Mutations in an antibody Fv against a DUF551 domain-containing protein from Pontibacter

Target sequence: MNKEWIPSSEQLPELRQNILATIDEHGHPTVVACWYVGDNRIKMDSSPNAKTYDFSIVKAWIPFPKPYMELEPK

Starting Fv, with each chain numbered sequentially: VH: QVQLQESGPGLVKPSQTLSLSCTVSGGSITTSGYYWSWIRQYPGKGLEWIGYISYDGRTRYNPSLKSRITISQHTSENQFSLKLNSVTVADTAVYYCARLNNPEDDVFGFDIWGQGTMVTVSS VL: QSVLTQPPSASGSPGQSVTISCTGTSSDIGYIDYVSWYQHHPGKAPKLIISEVSNRPSGVPDRFSGSKSGNTASLTVSGLQAEDEAEYYCSSLTYTNVFVFGGGTKLTVL

Folding the sequences together gives this model.
Amino acid sequence: MNKEWIPSSEQLPELRQNILATIDEHGHPTVVACWYVGDNRIKMDSSPNAKTYDFSIVKAWIPFPKPYMELEPK
Amino acid sequence: QVQLQESGPGLVKPSQTLSLSCTVSGGSITTSGYYWSWIRQYPGKGLEWIGYISYDGRTRYNPSLKSRITISQHTSENQFSLKLNSVTVADTAVYYCARLNNPEDDVFGFDIWGQGTMVTVSS
Amino acid sequence: QSVLTQPPSASGSPGQSVTISCTGTSSDIGYIDYVSWYQHHPGKAPKLIISEVSNRPSGVPDRFSGSKSGNTASLTVSGLQAEDEAEYYCSSLTYTNVFVFGGGTKLTVL
């Protein structure tokens, strides 16, 4: 089962949350990985100097899934 | 130059509500990009994040304390406050207010702290 | 009990380098780039010295550096000086968006 998309009009992500976001590129929905950096902004790259974009370009989002997990070393 | 100062009682009895205030000078608590936080330090031990209230009034609380915490904005006094309900001896700590800096092109972190205020919970 | 594990103490002689570790889970450290380090001299306010794993705020000497490998973040203090004697705390904004801290490391300059 795929996770249910959260419309941006219903809920904002948490500060610095990693998300999968649906954006509209010229009438074509595209899914991108990004970070909600608060203040209605997102980053497409986790680096401190990455450009930010207005969160309004995001139509809906879901929390970024954790990677496939192996057993943690002791 | 932004400065933070905690105020409130140093002694609180068990089962009562701990109330603290943080006065901010040299800047406005409503300026975009700042999250006004409470952090405590147990005697001789580490730090614990309590929660924050954003410049625009949204709160987030540590889940371990969530049911007992209220953080509020008092914009006319340029202050924010902490209420912690139903305290026990385990809540004895130094309480800091701190500014979480979340700017677009600057350092992300608790960049300005108050001096801390000791709160003892005792009969 | 602290969420992140730090050694309780560390020491070095003037001019040497000391590294302080900070270990958590993949959700606390491994997948997280929001690791910070704070310096705390007794009786003073804590000071942010490293942000986002390795970023050094303006005014922090370049002998302080940070890194991360796997589930362990590290603070290195090179060219150790007497004023570096303090308690050092790591912190992370975890994958579940909770700030957590280490138990602190008391750094002694011999």
């Amino acid at each position: 089962m795929n996770k249910e998309w959260i419309p941006s009009s219903e809920q904002l992500p948490e500060l610095r949350q990693n998300i999968l976001a649906t954006i509209d590129e010229h009438g074509h929905p595209t899914v991108v990985a990004c970070w909600y950096v608060g203040d209605n902004r997102i980053k497409m790259d986790s680096s401190p100097n990455a450009k930010t974009y207005d969160f309004s370009i995001v139509k809906a989002w879901i929390p970024f899934p954790k990677p496939y997990m192996e057993l943690e070393p002791k | 130059q932004v400065q933070l100062q905690e105020s409130g009682p140093g002694l609180v009895k068990p089962s009562q509500t701990l109330s603290l205030s943080c006065t901010v000078s040299g800047g406005s608590i409503t300026t975009s990009g700042y999250y006004w936080s409470w952090i405590r330090q147990y005697p001789g031990k580490g730090l614990e994040w309590i929660g924050y209230i954003s410049y625009d009034g949204r709160t987030r609380y540590n889940p371990s304390l969530k049911s007992r915490i209220t953080i509020s904005q008092h914009t006319s006094e340029n202050q924010f406050s902490l209420k912690l309900n139903s305290v026990t001896v385990a809540d004895t700590a130094v309480y800091y207010c701190a500014r979480l800096n979340n700017p677009e092109d600057d350092v992300f972190g608790f960049d300005i702290w108050g001096q801390g205020t000791m709160v003892t919970v005792s009969s | 009990q602290s969420v992140l594990t730090q050694p309780p103490s560390a020491s070095g002689s003037p001019g040497q380098s000391v590294t302080i570790s900070c270990t958590g889970t993949s959700s606390d450290i491994g997948y997280i780039d929001y690791v910070s380090w704070y310096q705390h001299h007794p009786g003073k306010a804590p000071k942010l010295i490293i942000s986002e794993v390795s970023n050094r705020p303006s005014g922090v000497p370049d002998r302080f550096s940070g890194s991360k490998s796997g589930n362990t973040a590290s603070l290195t203090v090179s060219g150790l000086q007497a004023e570096d004697e303090a308690e050092y705390y790591c912190s992370s904004l975890t994958y579940t968006n909770v700030f957590v801290f280490g138990g602190g490391t008391k750094l002694t300059v011999l």

All structures and binding outcomes described here came from computational prediction, and none was measured.

The first variant carried light Ser27Asp, in CDR-L1. The starting design had no reliable pose on the target, so Ser27 had no assignable contacts. Once the mutation was introduced, the Fv was predicted to be neither a tighter nor a weaker binder. The pose stayed uncertain, leaving no structural account of the added negative charge, and the starting sequence remained the working design.

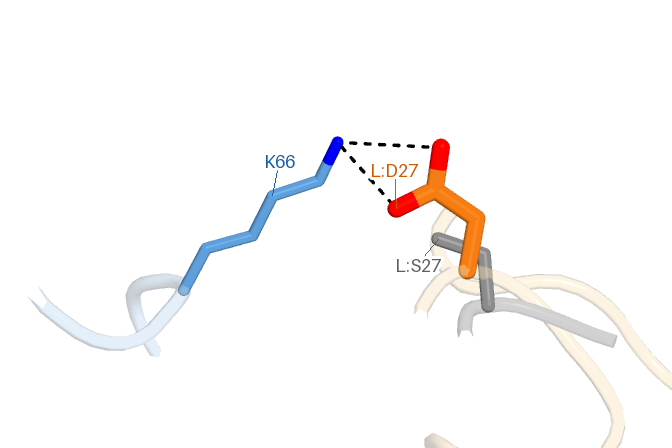
Light Ser27Asp with target Lys66, showing the old side chain in gray, the new one in orange and the target's residues in blue. Dashes in these pictures mark polar contacts in a single prediction; the text goes by what most predictions agree on, which may be fewer bonds.

Heavy Leu100Phe replaced a branched aliphatic side chain in CDR-H3, also without known partners, with a larger aromatic one. Carrying it, the Fv was expected to attach less firmly. No dependable pose emerged to explain the loss, and Leu100 was kept.

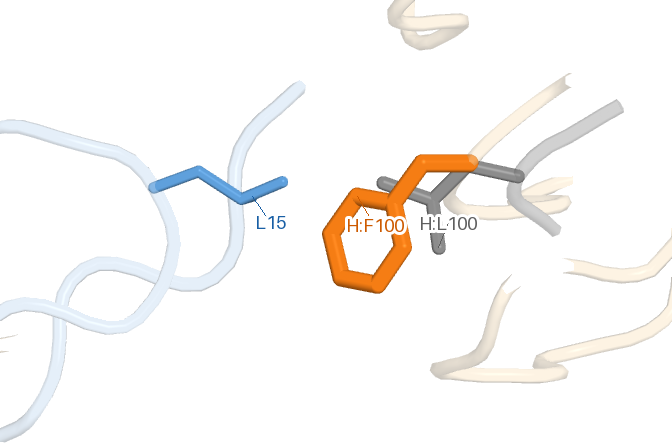
Heavy Leu100Phe with target Leu15.

Heavy Tyr35Ser in CDR-H1 was paired with light Glu52Leu in CDR-L2, removing an aromatic ring and a negative charge. Neither original residue could be placed against the target. According to the prediction, this variant bound worse than the working design. Its pose was unresolved too, and the cost could not be divided between the mutations. Both were dropped.

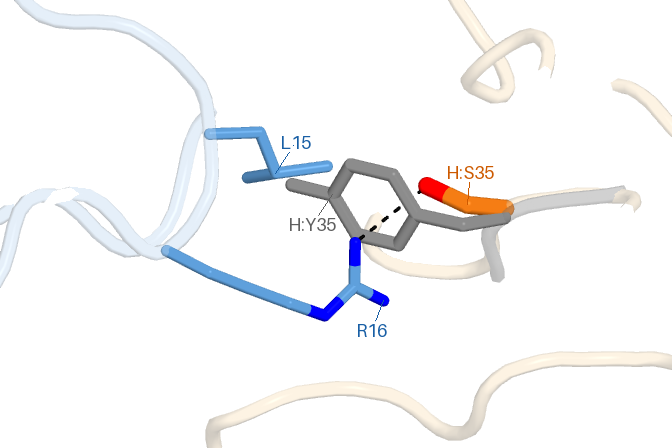
Heavy Tyr35Ser with target Leu15 and Arg16, the old binder laid onto the new pose.

Light Tyr31Glu exchanged a CDR-L1 aromatic residue, whose contacts were still undefined, for a flexible acid. With this mutation, the prediction showed looser binding. Glu31 had no trustworthy placement from which to read a cause, and it was set aside.

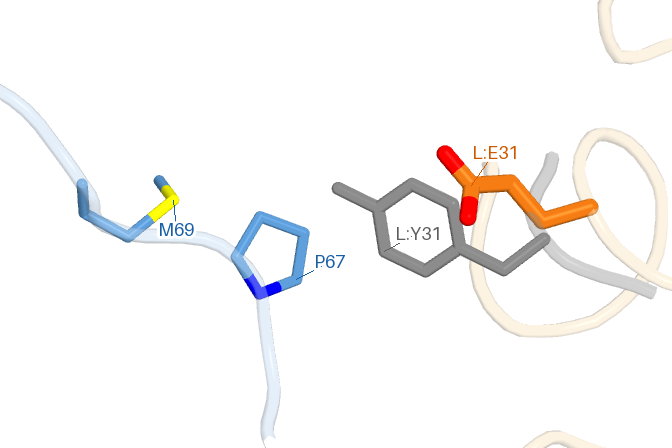
Light Tyr31Glu with target Pro67 and Met69.

Light Tyr31Asp put a shorter acid in place of the same tyrosine. Once it was introduced, the Fv became a weaker binder in the model, again without a settled pose. The two results suggested that negative charge was unwelcome here, although both mutations had also removed the ring. Tyr31 stayed.

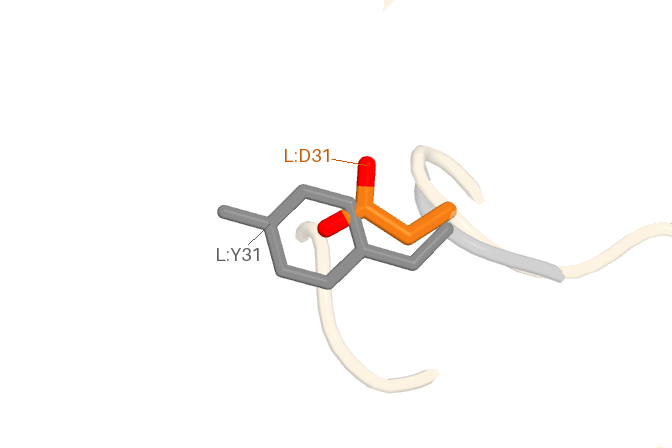
Light Tyr31Asp, the old binder laid onto the new pose, with no target residue near enough to draw.

Light Asp33Asn and Tyr34Trp changed adjacent CDR-L1 residues, neither with established contacts, neutralizing an acid and enlarging an aromatic ring. Carrying both, the Fv was predicted to attach more firmly. A defined pose appeared, in which light Asn33 lay against target Ser46 and hydrogen-bonded to it. Light Trp34 packed against target Arg16, Trp35 and Ser46 and made a hydrogen bond to the Arg16 backbone. An indole offers a broad flat face together with an NH donor, which plausibly suited this mix of aromatic and polar neighbors. The comparison could not apportion credit, and the pair went forward together into the working design.

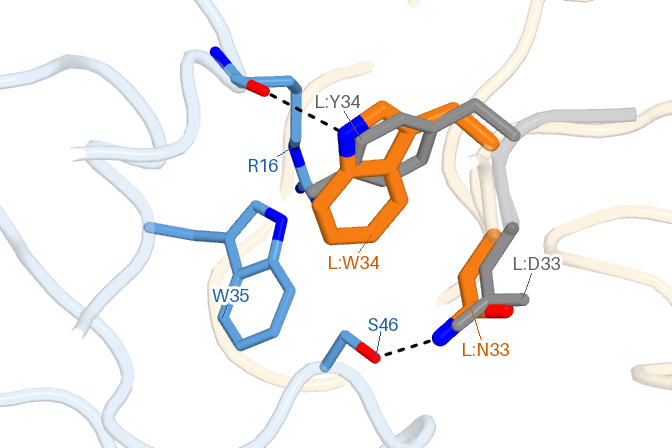
Light Tyr34Trp and Asp33Asn with target Arg16, Trp35 and Ser46.

Heavy Pro103Ala altered a CDR-H3 proline that only grazed target Arg16. According to the prediction, the variant bound better than the working design. Ala103 itself merely brushed target Arg41, and the larger changes lay elsewhere. Heavy Tyr35 now packed against target Asp39, heavy Arg58 formed a salt bridge with that aspartate, and light Leu93 met target Leu15. In exchange, light Asn33 lost its packing against target Ser46 and light Glu52 lost a salt bridge to target Arg16. Proline restricts the backbone, so removing it may have let the loop relax and the heavy chain seat around Asp39. Ala103 was carried forward.

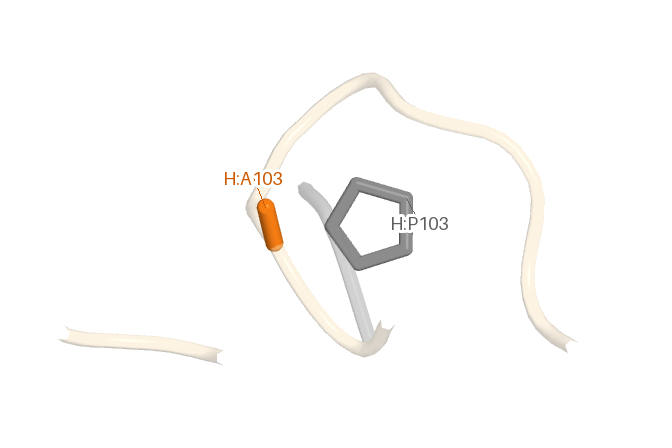
Heavy Pro103Ala, with no target residue near enough to draw.

Light Tyr31Asn placed a small neutral amide where the tyrosine now rested against target Pro67. With this mutation, the prediction showed roughly steady binding. Asn31 made only glancing contact with target Trp35 and Pro67. The salt bridge from light Glu52 to target Arg16 returned, while heavy Tyr35 lost its packing and heavy Arg58 its salt bridge at target Asp39. These changes may have offset each other. The ring thus appeared dispensable, which fitted charge being the trouble with Glu and Asp, though those had been tried in an earlier background. The working design kept Tyr31.

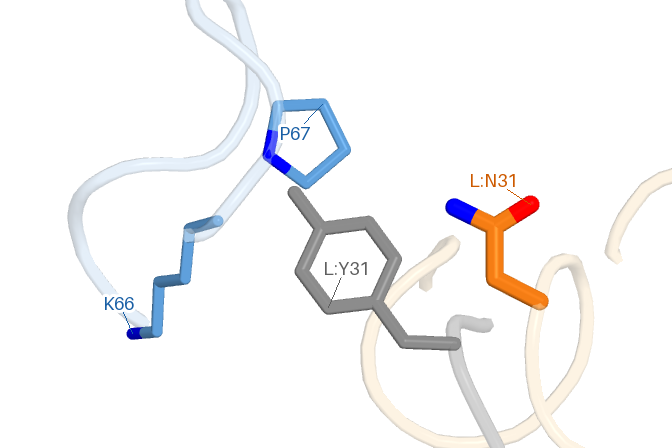
Light Tyr31Asn with target Lys66 and Pro67.

Light Tyr95Ser shortened a CDR-L3 residue that hydrogen-bonded to the backbone of target Phe64 and packed against target Lys66. Once it was introduced, the Fv became a much weaker predicted binder. Ser95 held no persistent contact and the pose shifted. Target Asp39 lost its packing with heavy Tyr35, its salt bridge with heavy Arg58 and its hydrogen bond with heavy Asn102. Serine retained a hydroxyl but probably lacked the reach to use it, and had no ring to lay along the lysine's hydrocarbon chain. The mutation was discarded.

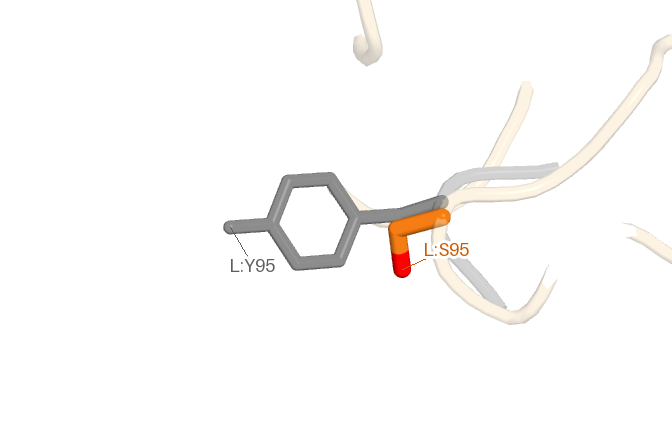
Light Tyr95Ser, the old binder laid onto the new pose, with no target residue near enough to draw.

Heavy Phe108Lys put a positive charge in CDR-H3 where the phenyl ring lay against target Leu15 and Arg16. Carrying it, the Fv was expected to attach far less firmly, and it no longer had a reliable pose. The lysine presumably gave up hydrophobic packing on the leucine while bringing a like charge near the arginine. Phe108 was retained.

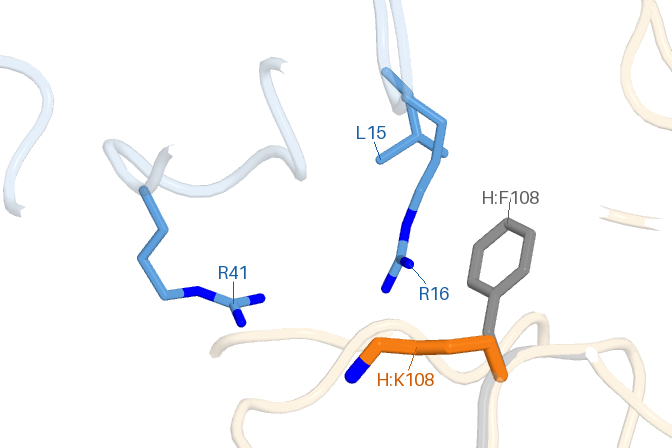
Heavy Phe108Lys with target Leu15, Arg16 and Arg41, the variant laid onto the earlier design's pose.

Light Ile32Met changed a CDR-L1 residue that had no lasting contact with the target. According to the prediction, this variant bound better than the working design. Met32 packed against target Trp35, light Asn33 regained its packing against target Ser46, and light Asn55 came to rest on target Pro48. Methionine is longer and more flexible than the β-branched isoleucine, and its sulfur sits well against aromatic rings, so it probably reached a surface that isoleucine could not. Met32 joined the working design.

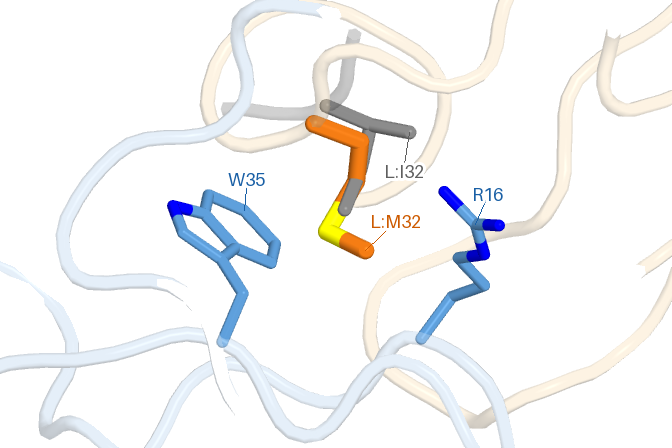
Light Ile32Met with target Arg16 and Trp35.

Heavy Arg60Gln and Phe108Tyr were made together. Arg60, in CDR-H2, packed against target Glu14 and formed a salt bridge with it, while Phe108 covered target Leu15 and Arg16. With both mutations, the prediction showed much looser binding. Neither new residue could be placed with confidence. Glutamine could not preserve the charge pairing, and the tyrosine hydroxyl may have fitted poorly in a hydrophobic contact, but either mutation or both could have been responsible. Neither was kept.

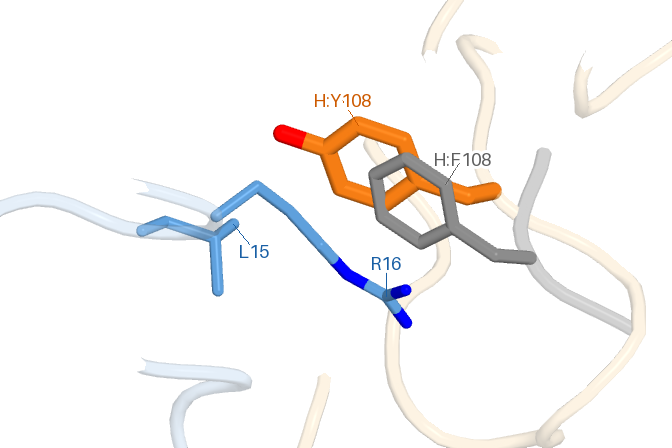
Heavy Phe108Tyr with target Leu15 and Arg16.

Light Trp34Asp replaced the indole that packed against target Arg16, Trp35 and Ser46 and hydrogen-bonded to the Arg16 backbone. Once it was introduced, the Fv became a weaker binder in the model. Asp34 scarcely reached Arg16, despite their opposite charges. Heavy Asn102 gained packing against target Leu15, but heavy Tyr35 and Arg58 both let go of target Asp39. The site seemed to reward a broad ring more than a complementary charge, and Trp34 stayed.

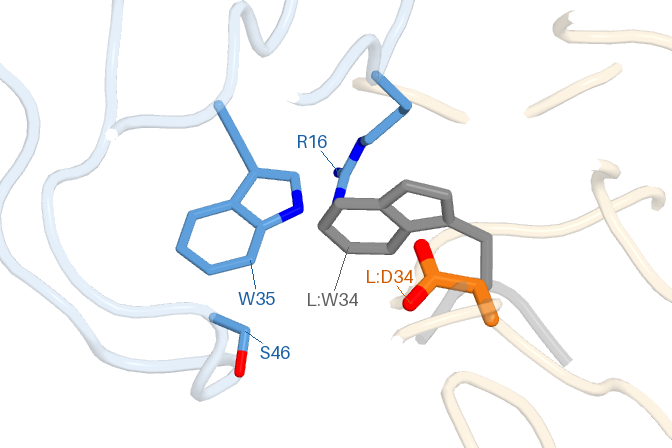
Light Trp34Asp with target Arg16, Trp35 and Ser46.

Light Tyr95Ala reduced to a methyl group the side chain that engaged target Lys66 and the Phe64 backbone. Carrying it, the Fv was predicted to attach far less firmly. Ala95 made no sustained contact, and the Fv adopted a different pose. Since small polar and small nonpolar replacements had both disturbed the pose, the tyrosine's long aromatic side chain probably helped fix the Fv's orientation. It was left in place.

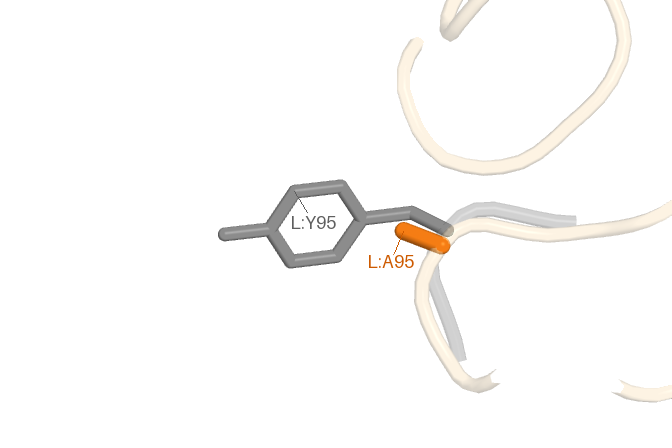
Light Tyr95Ala, the old binder laid onto the new pose, with no target residue near enough to draw.

Heavy Tyr55Ser was combined with light Tyr31Ile. Tyr55, in CDR-H2, packed against target Asp39 and hydrogen-bonded to it, and Tyr31 lay against target Lys66 and Pro67. According to the prediction, this variant bound far worse than the working design. Ser55 had no stable contact, Ile31 kept only Pro67, and the salt bridge from heavy Arg58 to target Asp39 was lost. The earlier tolerance of Asn31 made the disruption around Asp39 the likelier cause, but neither mutation was tested alone. Both were dropped.

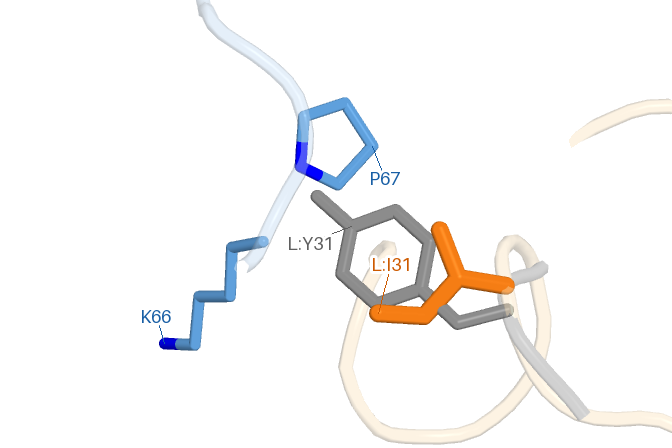
Light Tyr31Ile with target Lys66 and Pro67.

The best design overall carried heavy Pro103Ala and light Ile32Met, Asp33Asn and Tyr34Trp. It was predicted to bind far better than the starting Fv, with moderate confidence in its interface.

Final sequence: VH: QVQLQESGPGLVKPSQTLSLSCTVSGGSITTSGYYWSWIRQYPGKGLEWIGYISYDGRTRYNPSLKSRITISQHTSENQFSLKLNSVTVADTAVYYCARLNNAEDDVFGFDIWGQGTMVTVSS VL: QSVLTQPPSASGSPGQSVTISCTGTSSDIGYMNWVSWYQHHPGKAPKLIISEVSNRPSGVPDRFSGSKSGNTASLTVSGLQAEDEAEYYCSSLTYTNVFVFGGGTKLTVL

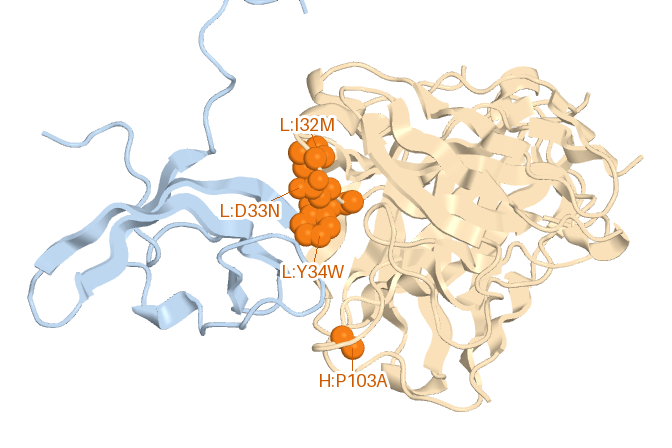
The final complex, with the target in pale blue, the binder in pale orange and the side chains that differ from the start as orange spheres.

Taken together, the predictions favored hydrophobic cover over target Leu15 and Arg16, supplied by heavy Phe108 and light Leu93, with heavy Tyr35 and Tyr52 also on Leu15. Around target Trp35 and Ser46, they favored a broad aromatic at light 34, a flexible hydrophobic residue at light 32 and, as part of a paired change, a neutral amide at light 33. Tyrosine at light 95 was strongly preferred for reaching target Lys66 and the Phe64 backbone.

The target's acidic residues were met by hydrogen-bond donors and positive charges: heavy Tyr35, Tyr55, Arg58 and Asn102 at Asp39, and heavy Arg60 at Glu14. These heavy-chain residues were never mutated singly, so their individual worth remained uncertain. Alanine was favored over proline at heavy 103, apparently for its effect on the loop, and light 31 accepted either tyrosine or asparagine. The predictions argued against acids at light 31 and 34, small side chains at light 95, lysine at heavy 108 and phenylalanine at heavy 100.